# Side-chain chemistry at the interface of a minibinder and a UPF0102 protein

A binder that covers a mixed protein surface has to shield nonpolar groups from water while accommodating the charged and polar groups beside them. The site considered here, on the UPF0102 protein XYCOK13_14870 from Paenibacillaceae, posed this problem with a helix bearing tryptophan, arginine and glutamine, next to hydrophobic strand residues and an acidic loop.

The target had this sequence: MNSRRLGKKALGDAGERSAAAFLAARGYRLLEQNWRCRSGELDIIAEKGARLIFVEVRTRQSDRKGTAAESVDVRKQWKLRQLAQIYLQQSRRQEEQVQFDVLALMWNGSEWSIQHIEHAF

The starting design was a helical minibinder of 70 residues: DEIDDAEDAAELASDEPIPTPRTTNMFRRLYRKIKDGEADDKTYAKLARLRDRYGPAWFFRQMREMMALQ

Predicted starting complex, target first:
């Protein structure tokens, strides 16, 4: 085992598992995790009430600055909307009330700090 | 260009409660800028304003139409 080389991928995978658990504990029904199509992927697709929620999971780097998670840039927002449209078409969920959230997770060495930004974009 | 910006501003300032052919033409022009690699931050901002104004259902229908033309 080479734990000193746990990289960005291992931290990201753990963060996504924590994000999924966070949402499930708060009454979200998880429809998909790591949904993929030819054009890209969506981190978490969930529903609560009549809303379909696309959740982008951002794992903060434990950088010396501790900077808050940055907003999803506008090009990424457009891409996520395109992917959401593909999902809606494939799942036969048309003209649903949709919402785009961000879960910003910061690992401090022993636990996750989670910020849920609803209607992030 | 400056003409497009002026027309877009007029469209976004209008009181129209529902999208019109001008609205649809604006969306399509902006979409093509993204596909052609000509988009800038204004392009994305204008699209966001159209989505906010006319709602996700209309917005996703426009995206579907343009995606189907490819």

All structures and effects on binding were computed by a predictive model, and none was measured. Each trial edited the best design so far, called the parent, and was compared with it.

In the starting model, binder helices 2, 3 and 4 gathered around target Trp78. Helix 3 also met target Val74, Arg75 and Arg81, while helix 4 reached target Gln85, Glu95, Val98 and Phe100.

## Helix 4 and the pocket around target Trp78

The first trial put lysine in place of Ala57, a residue of binder helix 4 with no persistent target contact. All told, the variant was predicted to bind about as well as the parent, which was kept. The lysine found no lasting partner either, which probably explained the lack of effect.

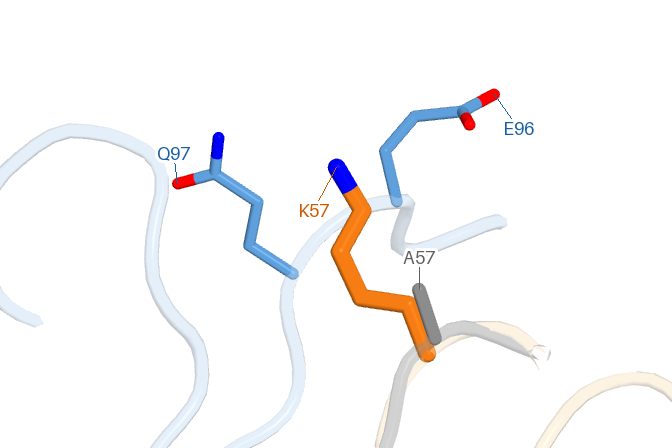
Lysine in place of binder Ala57 near target Glu96 and Gln97, with the old binder laid onto the new pose, the old side chain gray, the new one orange and target residues blue. Throughout, dashed lines are the polar contacts of just the one model drawn; the description keeps to bonds found in a majority of the models.

Valine was next tried in place of Leu47, which lay against target Trp78 from binder helix 3. Given this edit, the model expected essentially unaltered binding, and leucine stayed. The variant could not be positioned reliably, so it was unclear whether the shorter side chain still reached the indole ring.

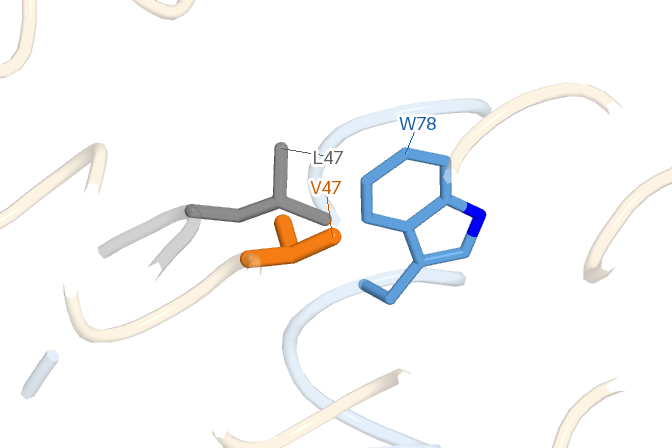
Valine in place of binder Leu47, beside target Trp78.

The third trial combined phenylalanine in place of Ile34 with threonine in place of Pro56. The isoleucine, on binder helix 2, had rested on target Trp78, and the proline, on helix 4, had grazed target Val98. The variant was predicted to associate less readily than the parent and was set aside. Its modelled placement was uncertain, and the loss could not be assigned to either edit.

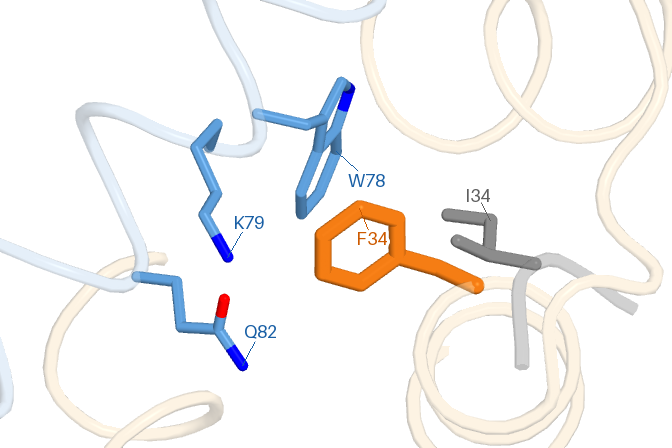
Phenylalanine in place of binder Ile34, with target Trp78, Lys79 and Gln82.

Glutamine in place of Arg61 altered a residue of binder helix 4 that formed a salt bridge with target Glu95. Overall, predicted binding hardly differed, and arginine was retained. The glutamine made no regular target contact, suggesting that the bridge contributed little net benefit, as is common for ion pairs exposed to water.

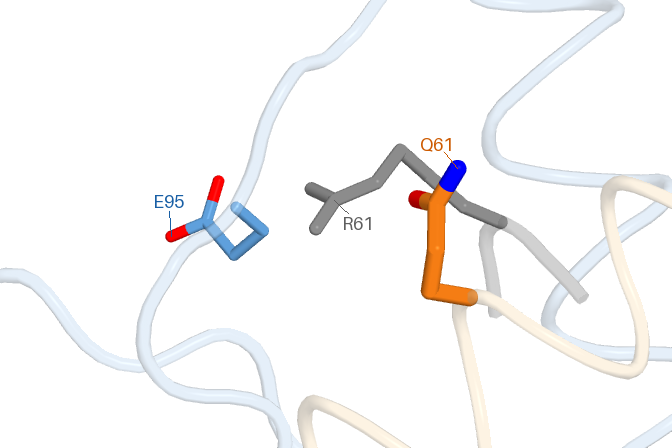
Glutamine in place of binder Arg61, near target Glu95.

A turn further along the binder helix, glutamine was put in place of Arg64, which had lain against target Gln94 and hydrogen-bonded to it. With this edit, the model expected much the same binding, and the parent stood. No dependable arrangement of the complex emerged, so contacts could not explain the result.

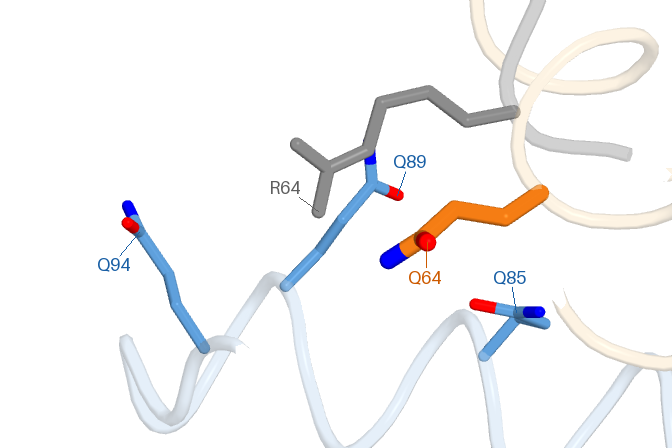
Glutamine in place of binder Arg64, with target Gln85, Gln89 and Gln94.

## Facing the target helix from Arg75 to Arg81

Serine was tried in place of Arg51, which sat on binder helix 3 and pressed against the likewise positive Arg81 of the target. The variant was predicted to associate far more readily and became the parent. Ser51 formed a hydrogen bond with target Arg81, although binder Phe60 lost its backbone hydrogen bond to target Gln85. Relief of charge repulsion was the likely source of the gain, helped by a hydroxyl able to accept a hydrogen bond from the guanidinium group.

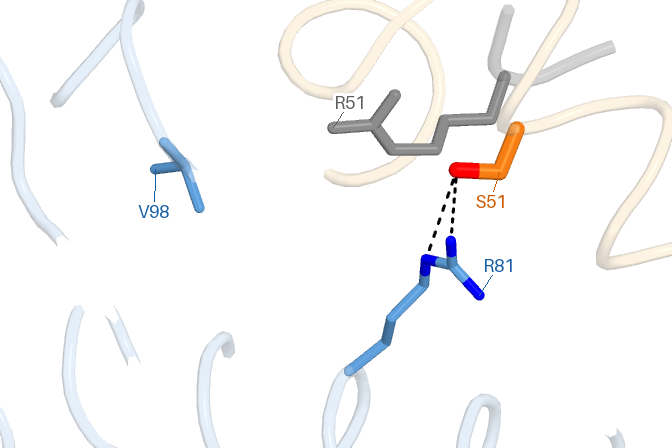
Serine in place of binder Arg51, with target Arg81 and Val98.

Methionine in place of Ser51 then changed the binder residue that hydrogen-bonded to target Arg81. All told, this variant was computed to bind more weakly, so serine remained. Methionine lay against the arginine without the hydrogen bond, and its flexible, largely nonpolar chain apparently offered too little in exchange.

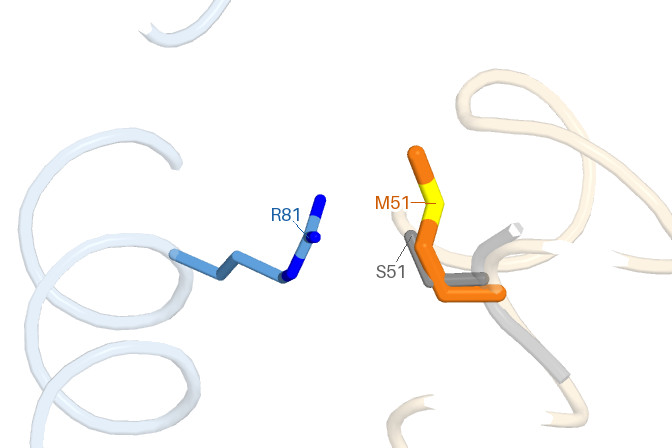
Methionine in place of binder Ser51, beside target Arg81.

The next edit was tyrosine in place of Leu47, the neighbour of target Trp78 on binder helix 3. Given tyrosine there, the model expected greatly diminished binding, and the edit was dropped. Tyr47 still met the tryptophan, but binder Phe59 no longer did. Since the smaller valine had seemed tolerated, the bulky phenol may have crowded the pocket.

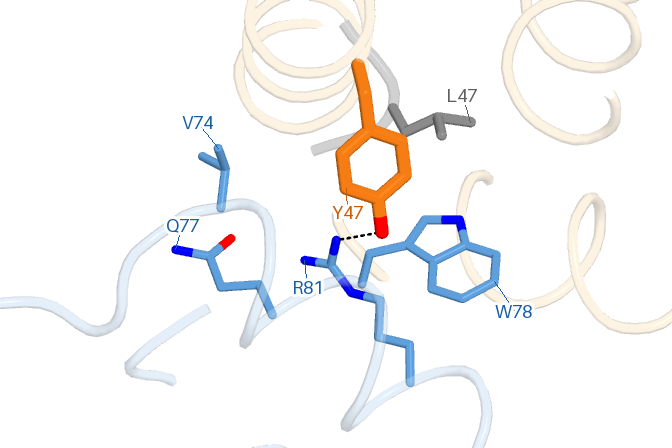
Tyrosine in place of binder Leu47, with target Val74, Gln77, Trp78 and Arg81.

In a binder loop, threonine was put in place of Asp40, which only brushed target Arg75. The variant was predicted to associate about as readily as the parent and was not adopted. Threonine held no consistent contact, as suited a position that seemed peripheral.

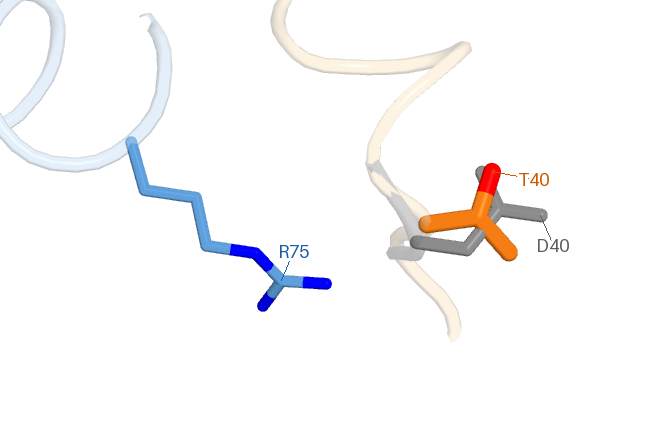
Threonine in place of binder Asp40, near target Arg75.

Proline in place of Asp52 altered a residue of binder helix 3 in marginal contact with target Arg81. On balance, the variant was predicted to bind more weakly, and aspartate was kept. The proline did not engage the target, and target Arg81 lost both its hydrogen bond with binder Ser51 and its contact with binder Phe59. Lacking a backbone amide hydrogen, proline may have distorted the helix and displaced these residues.

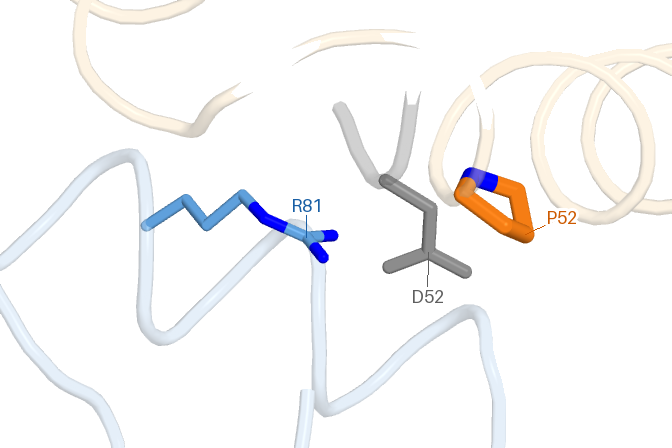
Proline in place of binder Asp52, near target Arg81.

On binder helix 2, tryptophan was tried in place of Phe27, which just reached target Trp78. The model expected binding to be about unaltered, and the parent was retained. The larger ring did settle against the target tryptophan, but added contact with an already well-surrounded residue apparently brought little.

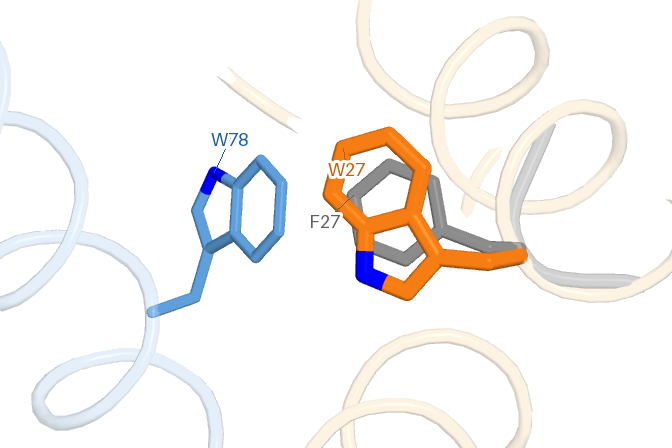
Tryptophan in place of binder Phe27, beside target Trp78.

## The target's strands, acidic loop and neighbouring helix

The following trial paired tyrosine in place of Ser51 with lysine in place of Ala57. In the parent, the binder's serine hydrogen-bonded to target Arg81 and its alanine lightly touched target Glu96. The variant was predicted to associate far more readily, and both edits were carried forward. Tyr51 lay against target Arg81 and Phe100, Lys57 met target Glu95, and binder Arg64 gained contact with target Gln94.

An uncharged aromatic ring can lie favourably against a guanidinium group, and this one also reached a target phenylalanine that methionine had not engaged. The lysine, meanwhile, brought positive charge to an acidic loop. It had made no evident difference alone, but that was in an earlier parent, and tyrosine was never tried alone, so the credit belonged to the pair.

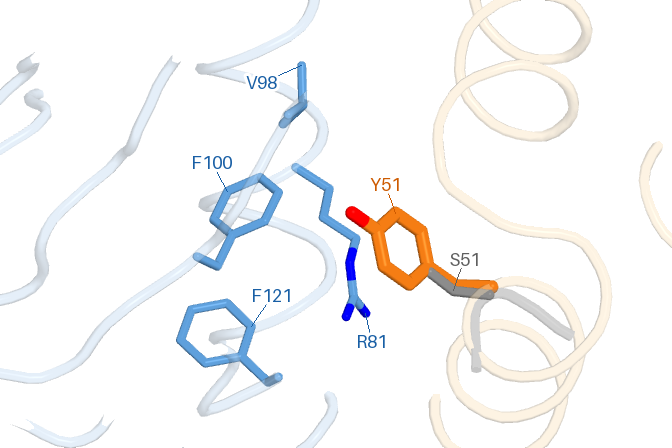
Tyrosine in place of binder Ser51, with target Arg81, Val98, Phe100 and Phe121.

Glutamate was then put in place of Ala45, which skimmed target Val74 from binder helix 3. All told, the variant was predicted to bind much as the parent did, and alanine stayed. Glutamate made fuller contact with the valine, but a nonpolar partner presumably had little to offer its carboxylate.

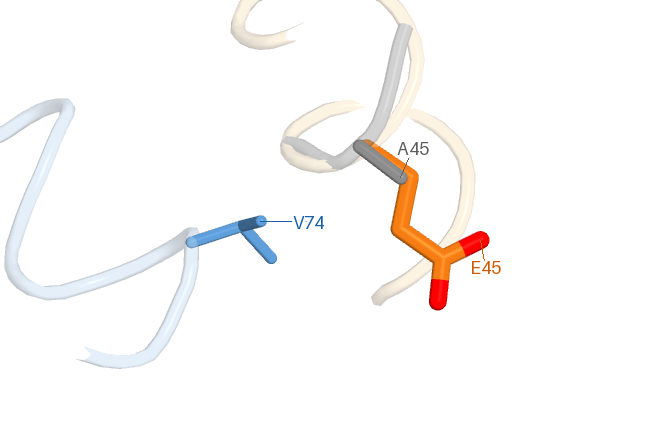
Glutamate in place of binder Ala45, beside target Val74.

Valine in place of Ile34 was combined with arginine in place of Lys57, at binder positions that contacted target Trp78 and Glu95, respectively. Given both edits, the model expected little change in binding, and neither was kept. Val34 still touched the tryptophan, while Arg57 maintained contact with the glutamate and added a salt bridge. This trial alone could not distinguish two neutral edits from two that cancelled.

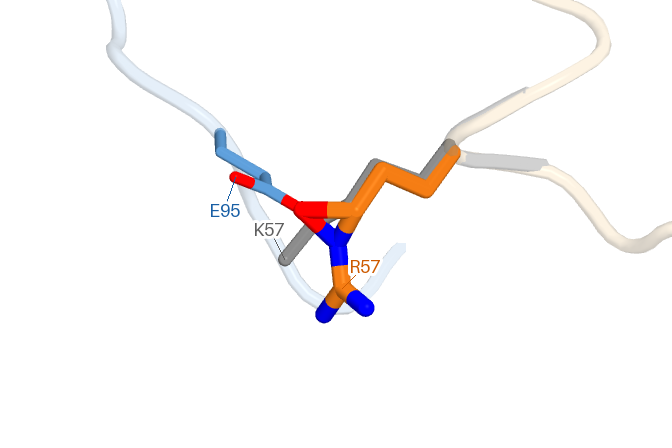
Arginine in place of binder Lys57, beside target Glu95.

Valine in place of Ile34 was then tried by itself, shortening the binder side chain that rested on target Trp78. The variant was predicted to associate about as readily as the parent, which again stood. Valine preserved the contact, so the extra carbon of isoleucine seemed dispensable. By inference, arginine at binder position 57 had also offered little over lysine.

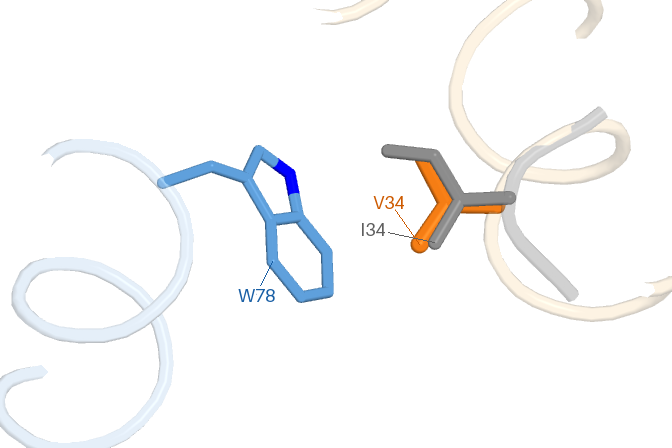
Valine in place of binder Ile34, beside target Trp78.

Lysine in place of Asp41 reversed a charge on binder helix 3 that had formed a salt bridge with target Arg75. Overall, computed binding was about the same, and aspartate was retained. The lysine lay against target Val74 instead. Either the bridge mattered little or the new contact made up for it.

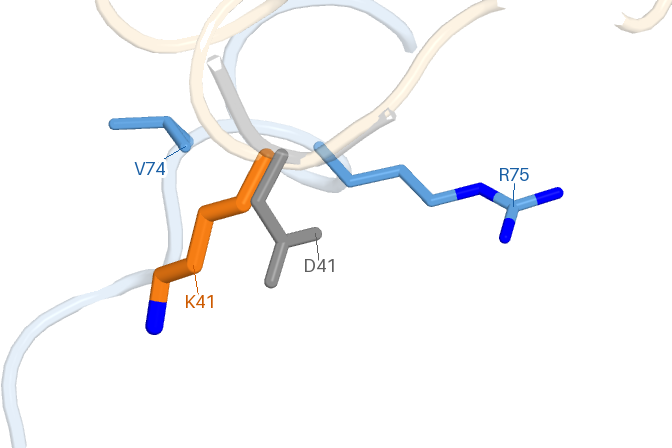
Lysine in place of binder Asp41, with target Val74 and Arg75.

## The middle of binder helix 4

Tyrosine was tried in place of Phe59, whose ring extended from the binder to target Trp78 and Arg81. Given the added hydroxyl, the model expected roughly unaltered binding, and phenylalanine stayed. Tyr59 kept the arginine contact but lost the tryptophan. Binder Tyr51 gained a hydrogen bond to target Arg81, while binder Phe27 and Arg64 ceased to rest on target Trp78 and Gln94, respectively. These shifts may have offset one another.

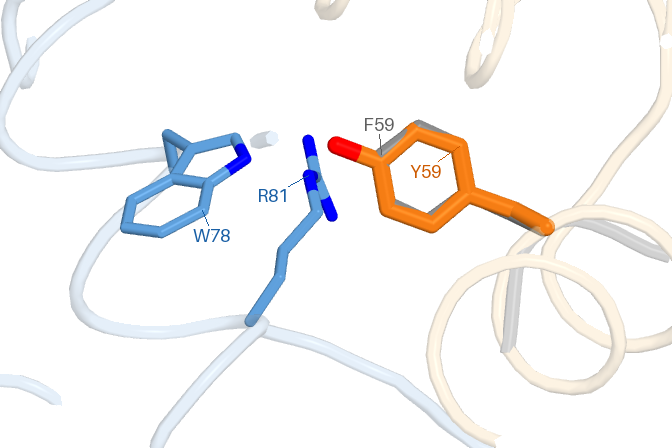
Tyrosine in place of binder Phe59, with target Trp78 and Arg81.

Leucine in place of Phe60 changed the adjacent binder residue, which contacted target Arg81, Gln85, Leu88, Val98 and Phe100. The variant was predicted to associate more readily and became the parent. Leu60 lay against target Arg81, Glu95 and Val98 and made a backbone hydrogen bond to target Gln85. Binder Tyr51, Pro56 and Arg61 gained packing with target Phe121, Val98 and Glu95, respectively, although binder Arg64 left target Gln94. The smaller side chain plausibly let the surrounding surfaces fit together more closely.

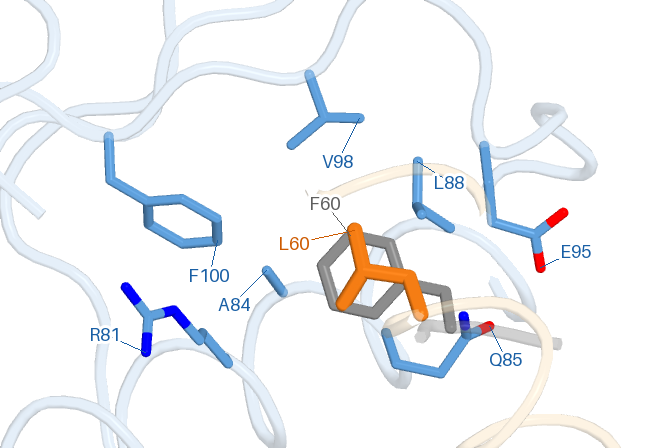
Leucine in place of binder Phe60, with target Arg81, Gln85, Leu88, Glu95, Val98 and Phe100.

## The interface as a whole

The best design carried tyrosine in place of Arg51, lysine in place of Ala57 and leucine in place of Phe60. It was predicted to bind far more strongly than the starting design, and its interface was modelled with confidence.

Its sequence was: DEIDDAEDAAELASDEPIPTPRTTNMFRRLYRKIKDGEADDKTYAKLARLYDRYGPKWFLRQMREMMALQ

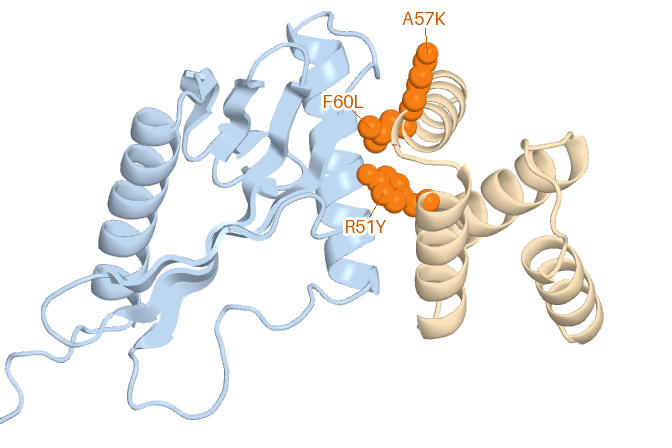
The whole final complex, with the target pale blue, the binder pale orange and the side chains that differ from the start as orange spheres.

The predictions favoured a binder that surrounded target Trp78 with nonpolar and aromatic side chains, here Phe27, Tyr31, Ile34, Tyr44, Leu47, Phe59 and Met63. This pocket tolerated several conservative edits, but none improved it. Opposite target Arg81, they favoured an uncharged residue at binder position 51 that suited a guanidinium group: serine as a hydrogen-bond partner or, better still when accompanied by Lys57, tyrosine reaching towards target Phe100 and Phe121. At binder position 60, beside target Val98, leucine was preferred to phenylalanine. Binder Lys57, Arg61 and Arg64 placed positive charge around target Glu95, although individual salt bridges seemed to count for little where they were tested.

The predictions argued against arginine or methionine at binder position 51, a bulky tyrosine at 47, proline at 52 in helix 3, and the combination of phenylalanine at 34 with threonine at 56. What they favoured overall was an uncrowded pocket for target Trp78, a compatible neutral partner for target Arg81, and a hydrophobic side chain of moderate size against the target's strands.